Substitutions in a minibinder against a bacterial pyrrolo-quinoline quinone protein

The target is a bacterial protein annotated as pyrrolo-quinoline quinone.

Target sequence: MHFLTSKTKILTLAVILAVAGSVRADDWPQWLGPQRDGVWRETGVLDKFPKGGPKERWRMPIAGGYSGPAVADGRVYVSDRLLAEGAKNPDDPFKMSSVGGEERLWCFNEADGKVLWQKSYPCKYQLLYPAGPRATPTVAGGKVYLLGAMGDLHCYDAKTGADIWAKNFVTDKAYNAPVPLWGFAAHPLLDGDNLICLVGGEGSVVVAFDKNTGAEKWRQLSMESEQIGYAPPMIYTVGGVRQLIIWTPEAVNSLDPATGAVHWSQPFKLKANLSIPTPRLDGDKLFVTSFYNGAMMLQLGNENGKPSAKMLWKGKGRGESPEQTDTLHSIMPTPVIKDGYIYGVCSYGQLRCLKEADGSRGWEEL

Starting binder sequence: SKKDGVVELREFTEKDTVFDVYDELKEIIGDHFSKEEIAEAMFLSAPYFGLYFVLSSSGILLVADRRGKPELLAYDI

Backbone model:
């Protein structure tokens, strides 16, 4: 009965917003949008969804990958991977790829799909899921940042594509970063002058680079494993204090985003190193979900300027088969938290609804 | 099944547009959610099926469809 009351309140609010109805849209320059929260603030756009779908404006061929487009200032940025001539990826994405090719960044005119510029660089893959880059381009301040699957990090002029700086996490002697089994996937995070990345190597699981020069500003975290995971860095403010959340296969960590100083670490050891879905905050509650180990909810706090975390609940972590799962066992999809409920895609494509308060299933009454 | 609190998503192929995916998600969760909330859920769920999309400030929907032969599509919304 309590689910019906919550759903009724949501429906009433949606009707009020639809009546307010002027169309305004923001650019989408990064992972999860302009505020990195996945929230669509556009009004009225979806209310006019035409029968049979909207009119196609243009289409352009691209190559393989696992990243989304970014849009800013009338330009669309897409990364992909072009295989070497005559080369073929394995049919099985779990088979290690050892295939030459290029990683590319396209810049298209938003209005007509005209190629404004393209950048490419040679890149031989040695990883699983070899179709292409995983990180969405990040656009800000007249620059676009591209993280490739094999550790290439490029900064280009957003308008012209001119090279500004570049580095490679694997070949740079400062890091000697191992390539994660599924490649570098954690979307870079801009925070002021810092570009924050998962990198790897001794003491450098996370690194802040100067966004303008690529120079290291700070590094932090070591792990027992060489596998740093895939979850994007996120900054959340709780009680007026900013916490940089770095979720590794060994722990959920909170750092000072300005200095890299560790605030706290919550152990959460993951089978197969699958820290992938973006950690999500609702109020002061931080939610993480994983394929084999399920979900964990932390209550974040601020104790006189000292950031803190307290575990509220955790799934049993029994495995990924439908009968073994509880809470949420997502491999990739980022969950949605709304009005006391968590919605996500579980291990084998099951949609689940959980109660935020204790992780129990809420969808049983649907 | 509803008894287990689980709804299985069918596999979407290159024959299914991003709008076919939206319609199916709307049918599953749409009784009590706004169109904006359904679009948000789709944005977060569609990458599982090889679809990546964003909306521009000009009201153009950009879709990187990486199923089958990859394409970048733009739609007037």
């Amino acid at each position: 009965m309590h689910f019906l009351t919550s759903k009724t309140k949501i429906l009433t609010l949606a009707v009020i917003l639809a009546v307010a109805g002027s169309v305004r849209a923001d650019d989408w320059p990064q992972w999860l949008g302009p505020q990195r929260d996945g929230v669509w603030r556009e009004t009225g756009v979806l209310d006019k969804f035409p029968k049979g779908g909207p009119k196609e404006r243009w289409r352009m061929p691209i190559a393989g990958g696992y990243s989304g487009p970014a849009v800013a200032d009338g330009r669309v940025y897409v990364s992909d991977r072009l295989l070497a001539e005559g080369a073929k990826n394995p049919d099985d994405p779990f088979k290690m790829s050892s295939v030459g090719g290029e990683e590319r960044l396209w810049c298209f005119n938003e209005a007509d799909g005209k190629v404004l510029w393209q950048k490419s660089y040679p890149c031989k893959y040695q990883l699983l899921y070899p179709a292409g880059p995983r990180a969405t381009p990040t656009v800000a301040g007249g620059k676009v940042y591209l993280l490739g699957a094999m550790g290439d990090l490029h900064c280009y002029d957003a308008k012209t594509g001119a090279d500004i700086w570049a580095k490679n996490f694997v070949t740079d002697k400062a890091y000697n970063a191992p390539v994660p089994l599924w490649g570098f996937a954690a979307h870079p995070l801009l925070d002021g002058d810092n570009l924050i990345c998962l990198v790897g190597g001794e003491g450098s699981v996370v690194v802040a680079f100067d966004k303008n020069t690529g120079a290291e500003k700070w590094r932090q975290l070591s792990m027992e494993s060489e596998q740093i995971g895939y979850a994007p860095p996120m900054i959340y403010t709780v009680g007026g204090v900013r916490q940089l959340i770095i979720w590794t296969p060994e722990a959920v960590n909170s750092l000072d985003p300005a200095t890299g100083a560790v605030h706290w670490s919550q152990p959460f050891k993951l089978k197969a190193n699958l820290s992938i879905p973006t950690p999500r905050l609702d109020g002061d509650k931080l939610f993480v979900t994983s394929f084999y180990n399920g979900a964990m909810m932390l209550q974040l706090g601020n104790e006189n300027g000292k950031p803190s975390a307290k575990m509220l609940w955790k799934g049993k972590g029994r495995g990924e088969s439908p009968e073994q799962t509880d809470t949420l066992h997502s491999i990739m999809p980022t969950p949605v938290i709304k009005d006391g409920y968590i919605y996500g895609v579980c291990s084998y494509g099951q949609l689940r609804c959980l109660k935020e308060a204790d992780g129990s299933r809420g969808w049983e009454e649907l | 099944s509803k008894k287990d609190g689980v709804v299985e998503l069918r596999e979407f192929t290159e024959k299914d547009t991003v709008f076919d995916v939206y319609d199916e998600l709307k049918e599953i969760i749409g009784d009590h959610f706004s169109k904006e909330e359904i679009a948000e859920a789709m944005f977060l769920s569609a990458p599982y099926f090889g679809l990546y999309f964003v909306l521009s400030s000009s009201g153009i929907l950009l879709v990187a469809d990486r199923r089958g032969k990859p394409e970048l599509l733009a739609y007037d919304i």

All structures and outcomes here are computed predictions, so measurements at the bench could tell a different story.

Round 1 applies L9E and D76N to the starting binder, our first parent sequence, and the variant ranks lower. Binder D76, on strand 4, forms a salt bridge with target R57. Neutral N76 keeps the backbone hydrogen bond to target K55 but offers R57 only a hydrogen bond. Binder loop residue L9 only grazes target G349 and L351, and E9 loses even that as the pose shifts. The missing charge pair is a plausible cost, though either substitution could be responsible.

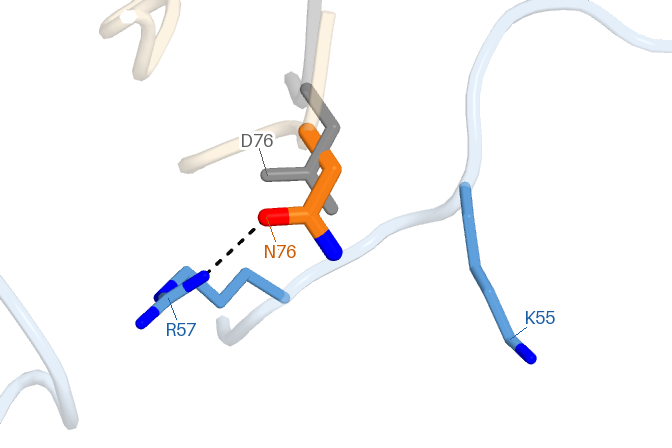
D76N beside target K55 and R57, with the old side chain gray, the new one orange and target residues blue. Only one of the repeated predictions is pictured each time, with dashes for its possible hydrogen bonds; a bond that most other predictions lack is treated as absent in the text.

Round 2, F53Y with L72K, ranks far lower. Binder F53, on strand 2, has no consistent target contact, whereas L72, on strand 4, nestles against target W58, I62, V78 and F108. The variant cannot be placed reliably, so there are no new contacts to read. My inference is that this hydrophobic patch tolerates a charged lysine poorly, although F53Y is not tested separately.

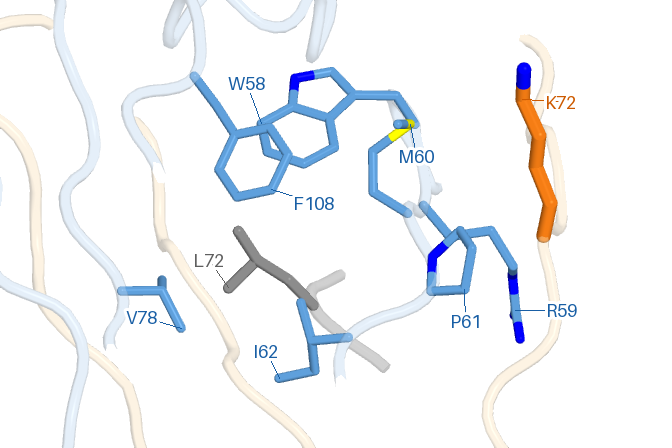
L72K laid onto the parent's pose, among target residues including W58, I62, V78 and F108.

Round 3 tries A39L, which ranks about level with the parent sequence. The alanine, on helix 2, has no regular partner. Leucine reaches target I16 and L17, and binder V7 picks up target W363, but this extra nonpolar contact brings no clear benefit and the substitution is not kept.

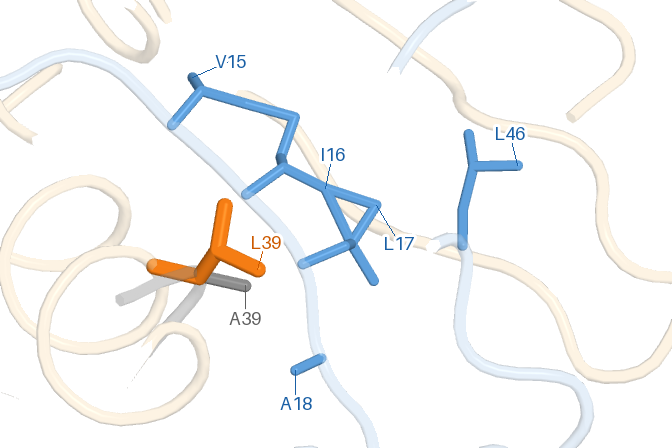
A39L with nearby target residues, including I16, L17 and L46.

In round 4, L9H and K35V leave the ranking essentially unchanged. Binder H9 finds no lasting partner. On helix 2, K35 lies against target L46, while the shorter valine only brushes L46 and D47. The pose shifts too, yet neither original side chain seems essential in this parent sequence, which stays in place.

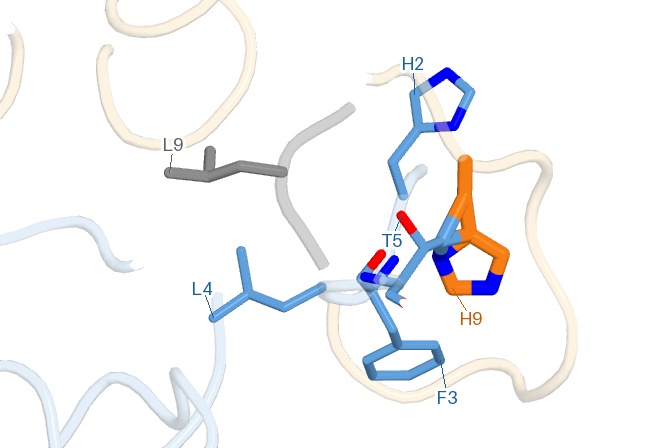
L9H with the old binder laid onto the new pose, alongside target H2, F3, L4 and T5.

Round 5 makes I60T and ranks about the same. Binder I60, on strand 3, rests against target R57 and E110. Threonine keeps that contact and hydrogen bonds to both, while binder L55 loses target W40. Bonds to charged side chains often just replace bonds to water, which may be why nothing is gained. I60 stays.

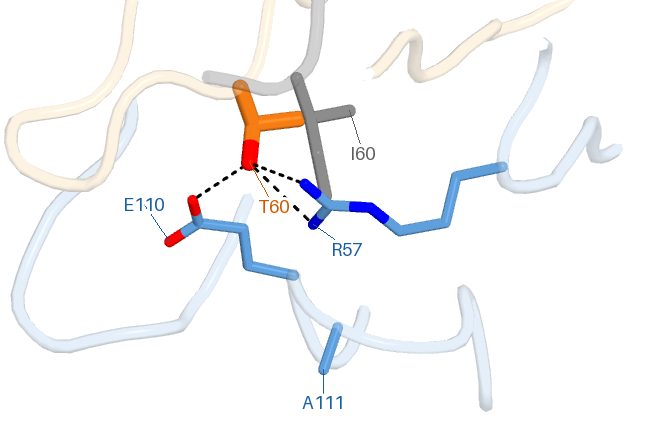
I60T next to target R57, E110 and A111.

With L62F and P70K, round 6 ranks lower. On binder strand 3, phenylalanine retains leucine's contacts with target W58, V71 and V76 and adds E110. In the following loop, lysine retains proline's contacts with target I62 and A63 and adds G64. Binder S57 no longer packs against target D27, but the contacts offer little explanation. Crowding by the ring or loss of proline's rigidity could each contribute.

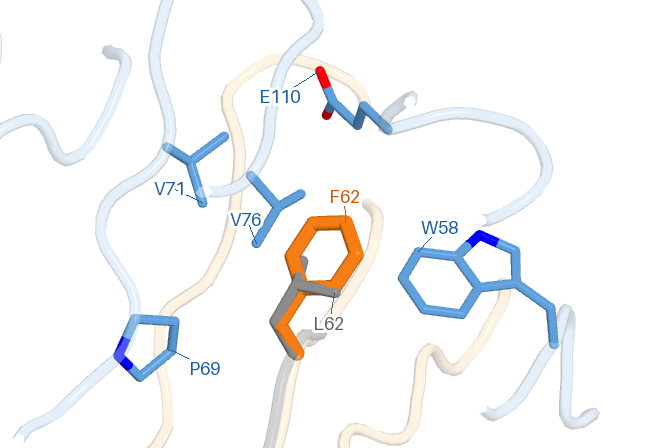
L62F among target W58, P69, V71, V76 and E110.

Round 7 introduces F53P, which ranks higher and becomes the parent sequence. Neither side chain at this strand 2 position consistently touches the target here, so the effect looks indirect. Elsewhere, binder E36 gains contact with target L46, and binder R66 with target I62. Proline restricts the backbone and might favor a shape that fits, but that is conjecture.

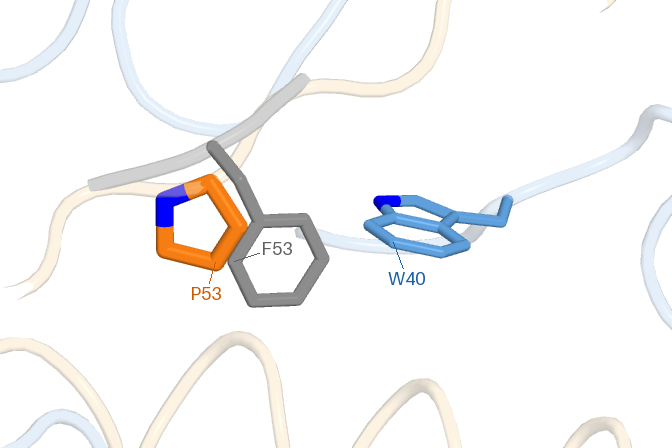
F53P shown with target W40.

G59P, in round 8, roughly ties with the new parent sequence and is not carried forward. Binder G59, on strand 3, skims target V45, and proline has no stable contact. Other contacts are traded: binder Y22 gains target V45, for example, while binder L55 and I77 lose it. The gains and losses may simply cancel.

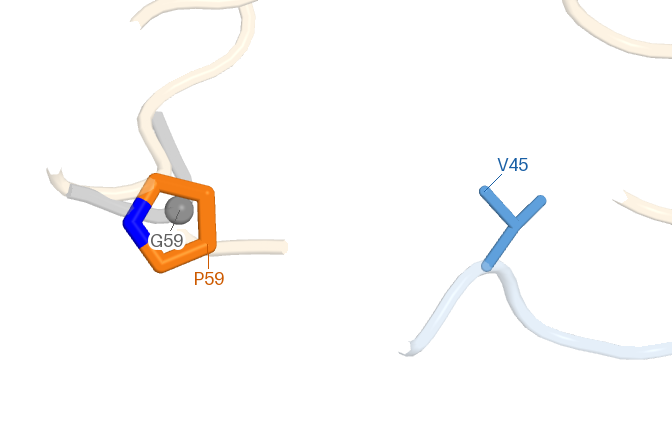
G59P shown with target V45.

Round 9 combines A41F and V54Y, and the pair ranks higher. Binder A41, on helix 2, has no regular contact, while phenylalanine spreads across target V336, Y343, G344, V345 and L351, a largely nonpolar surface suited to a ring. On strand 2, tyrosine keeps valine's contacts with target W28 and P69, reaches V71 and hydrogen bonds to the D26 backbone. Binder G5 also gains a backbone hydrogen bond with target C353, though some packing elsewhere is lost. Either substitution could account for the improvement, and both enter the parent sequence.

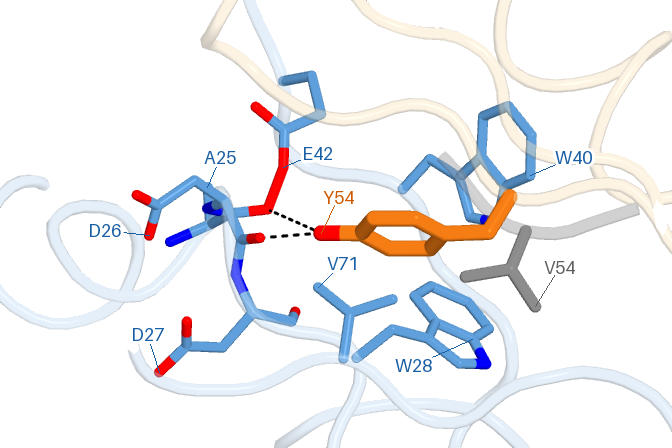
V54Y with target residues including D26, W28, W40 and V71.

Round 10 tests K2R with F41L and ranks lower. Lysine and arginine both lie against target W363 from the binder's N-terminal loop. At binder position 41, leucine only grazes the patch that phenylalanine covers, and nearby binder L44 loses its backbone hydrogen bond with target T334. With alanine out of reach and leucine marginal, the site appears to want a large side chain, though K2R may share the blame.

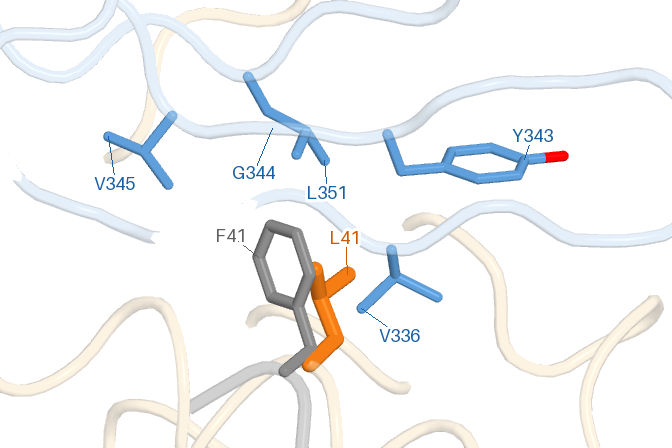
F41L against target V336, Y343, G344, V345 and L351.

E40H, in round 11, ranks lower than the parent sequence. Binder E40, on helix 2, sits against target G38 and V39, and histidine keeps both while adding a hydrogen bond to the G38 backbone. The cost may lie in binder strand 1, where G5, V6 and E8 lose contacts with target C353, R361 and Q350, respectively. A new local hydrogen bond has to be weighed against the whole interface.

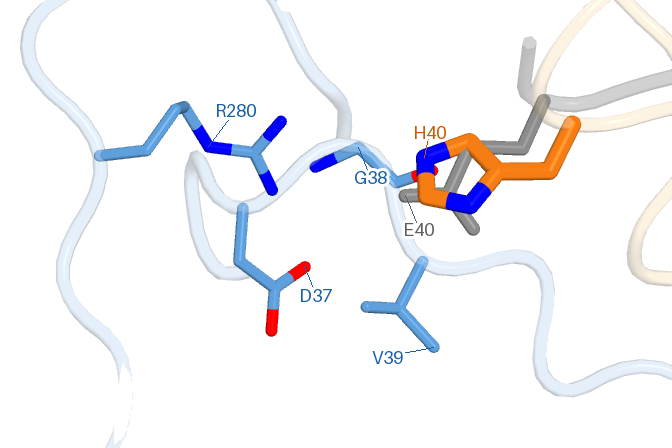
E40H near target D37, G38, V39 and R280.

Round 12 pairs G59S with R66H, and the result ranks far lower. Serine gives up only glycine's faint touch on target V45. Binder loop residue R66 hydrogen bonds to the backbone of target A63, S67 and S79, a job suited to arginine's long reach and donor-rich tip. Histidine bonds to the backbone of target G65 and S67 but loses A63, S79 and the packing against I62. Binder E8 and L9 lose contacts too. R66H is the likelier cause, although it is not isolated.

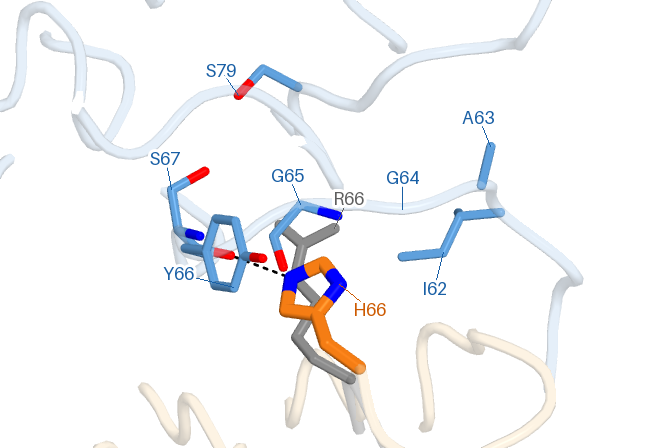
R66H with target residues I62 through S67, and S79.

In round 13, F19S ranks far lower. From helix 1, binder F19 lies against target F49, G53 and P54, whereas serine touches only F49. Binder Y52 also loses contacts with target Y66 and G68. A small hydroxyl side chain probably cannot replace a broad ring against this nonpolar loop, and here there is no second substitution to confuse matters.

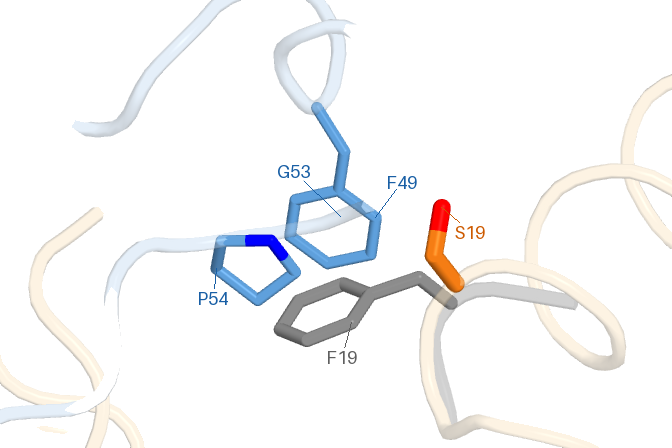
F19S beside target F49, G53 and P54.

Round 14 makes D31F, and the variant ranks far lower. Binder loop residue D31 hardly reaches target L366, while phenylalanine settles against it. However, the pose shifts, binder E8 loses its hydrogen bond and packing with target Q350, and binder L9 stops packing against target G349. The new hydrophobic contact may come at the expense of a better overall fit.

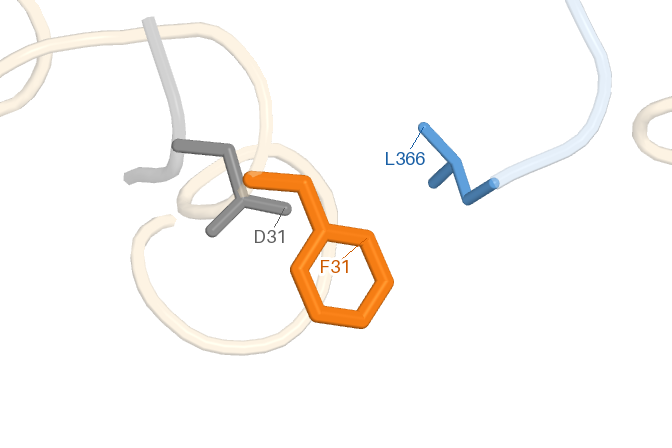
D31F beside target L366.

Round 15 applies A39L to the parent sequence from round 9, and it ranks higher and is kept. Alanine and leucine both touch target W40 in this background. Binder S57 gains target E42, while binder L72 loses target I62. Leucine may cover the tryptophan more fully, though the contacts do not establish that. In round 3 the same substitution meets different target residues and is neutral, so its value seems to depend on the surrounding sequence.

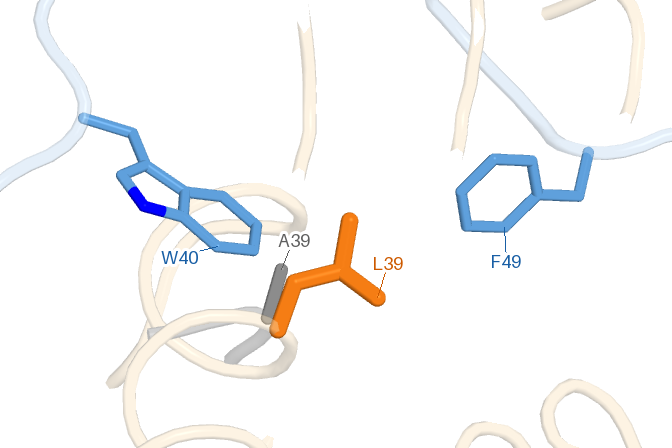
A39L with target W40 and F49.

The best design overall is the round 15 variant, which carries A39L, A41F, F53P and V54Y. It ranks far higher than the start, and its interface is predicted with confidence.

Final binder sequence: SKKDGVVELREFTEKDTVFDVYDELKEIIGDHFSKEEILEFMFLSAPYFGLYPYLSSSGILLVADRRGKPELLAYDI

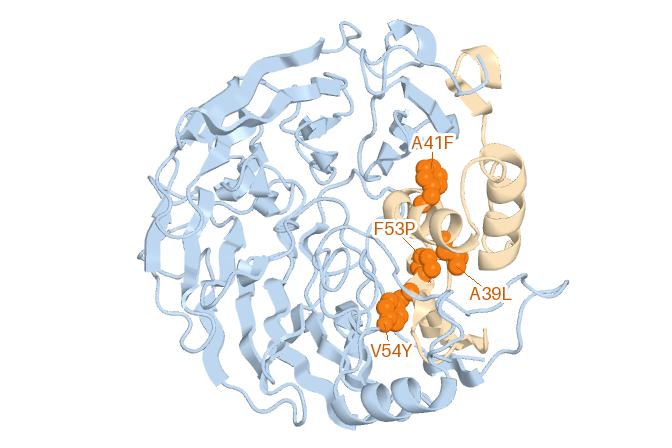
The whole final complex, with the target pale blue, the binder pale orange and side chains that differ from the start as orange spheres.

For this target, the predictions favor large nonpolar side chains on several separate patches. The clearest case is an aromatic ring at binder position 19, against target F49 and P54. Paired substitutions also point to phenylalanine at 41 on the surface around target V336 and Y343, leucine at 72 against target W58, V78 and F108, and tyrosine at 54, which both packs against target W28 and bonds to the D26 backbone. Proline is favored at binder position 53, as is leucine at 39 when it faces target W40.

Among polar contacts, again judging from paired substitutions, the predictions favor arginine at binder position 66 to reach the target backbone and an acidic residue at 76 opposite target R57. In the modelled complex, binder strands 1 and 4 also hydrogen bond to the target backbone, and several lower-ranking variants lose strand 1 contacts.

The predictions argue against shrinking the aromatic anchors, placing a charge at binder position 72, and introducing E40H, D31F or the L62F and P70K pair. Those last variants all add local contacts and still rank lower, so an extra contact alone is a poor guide to predicted binding.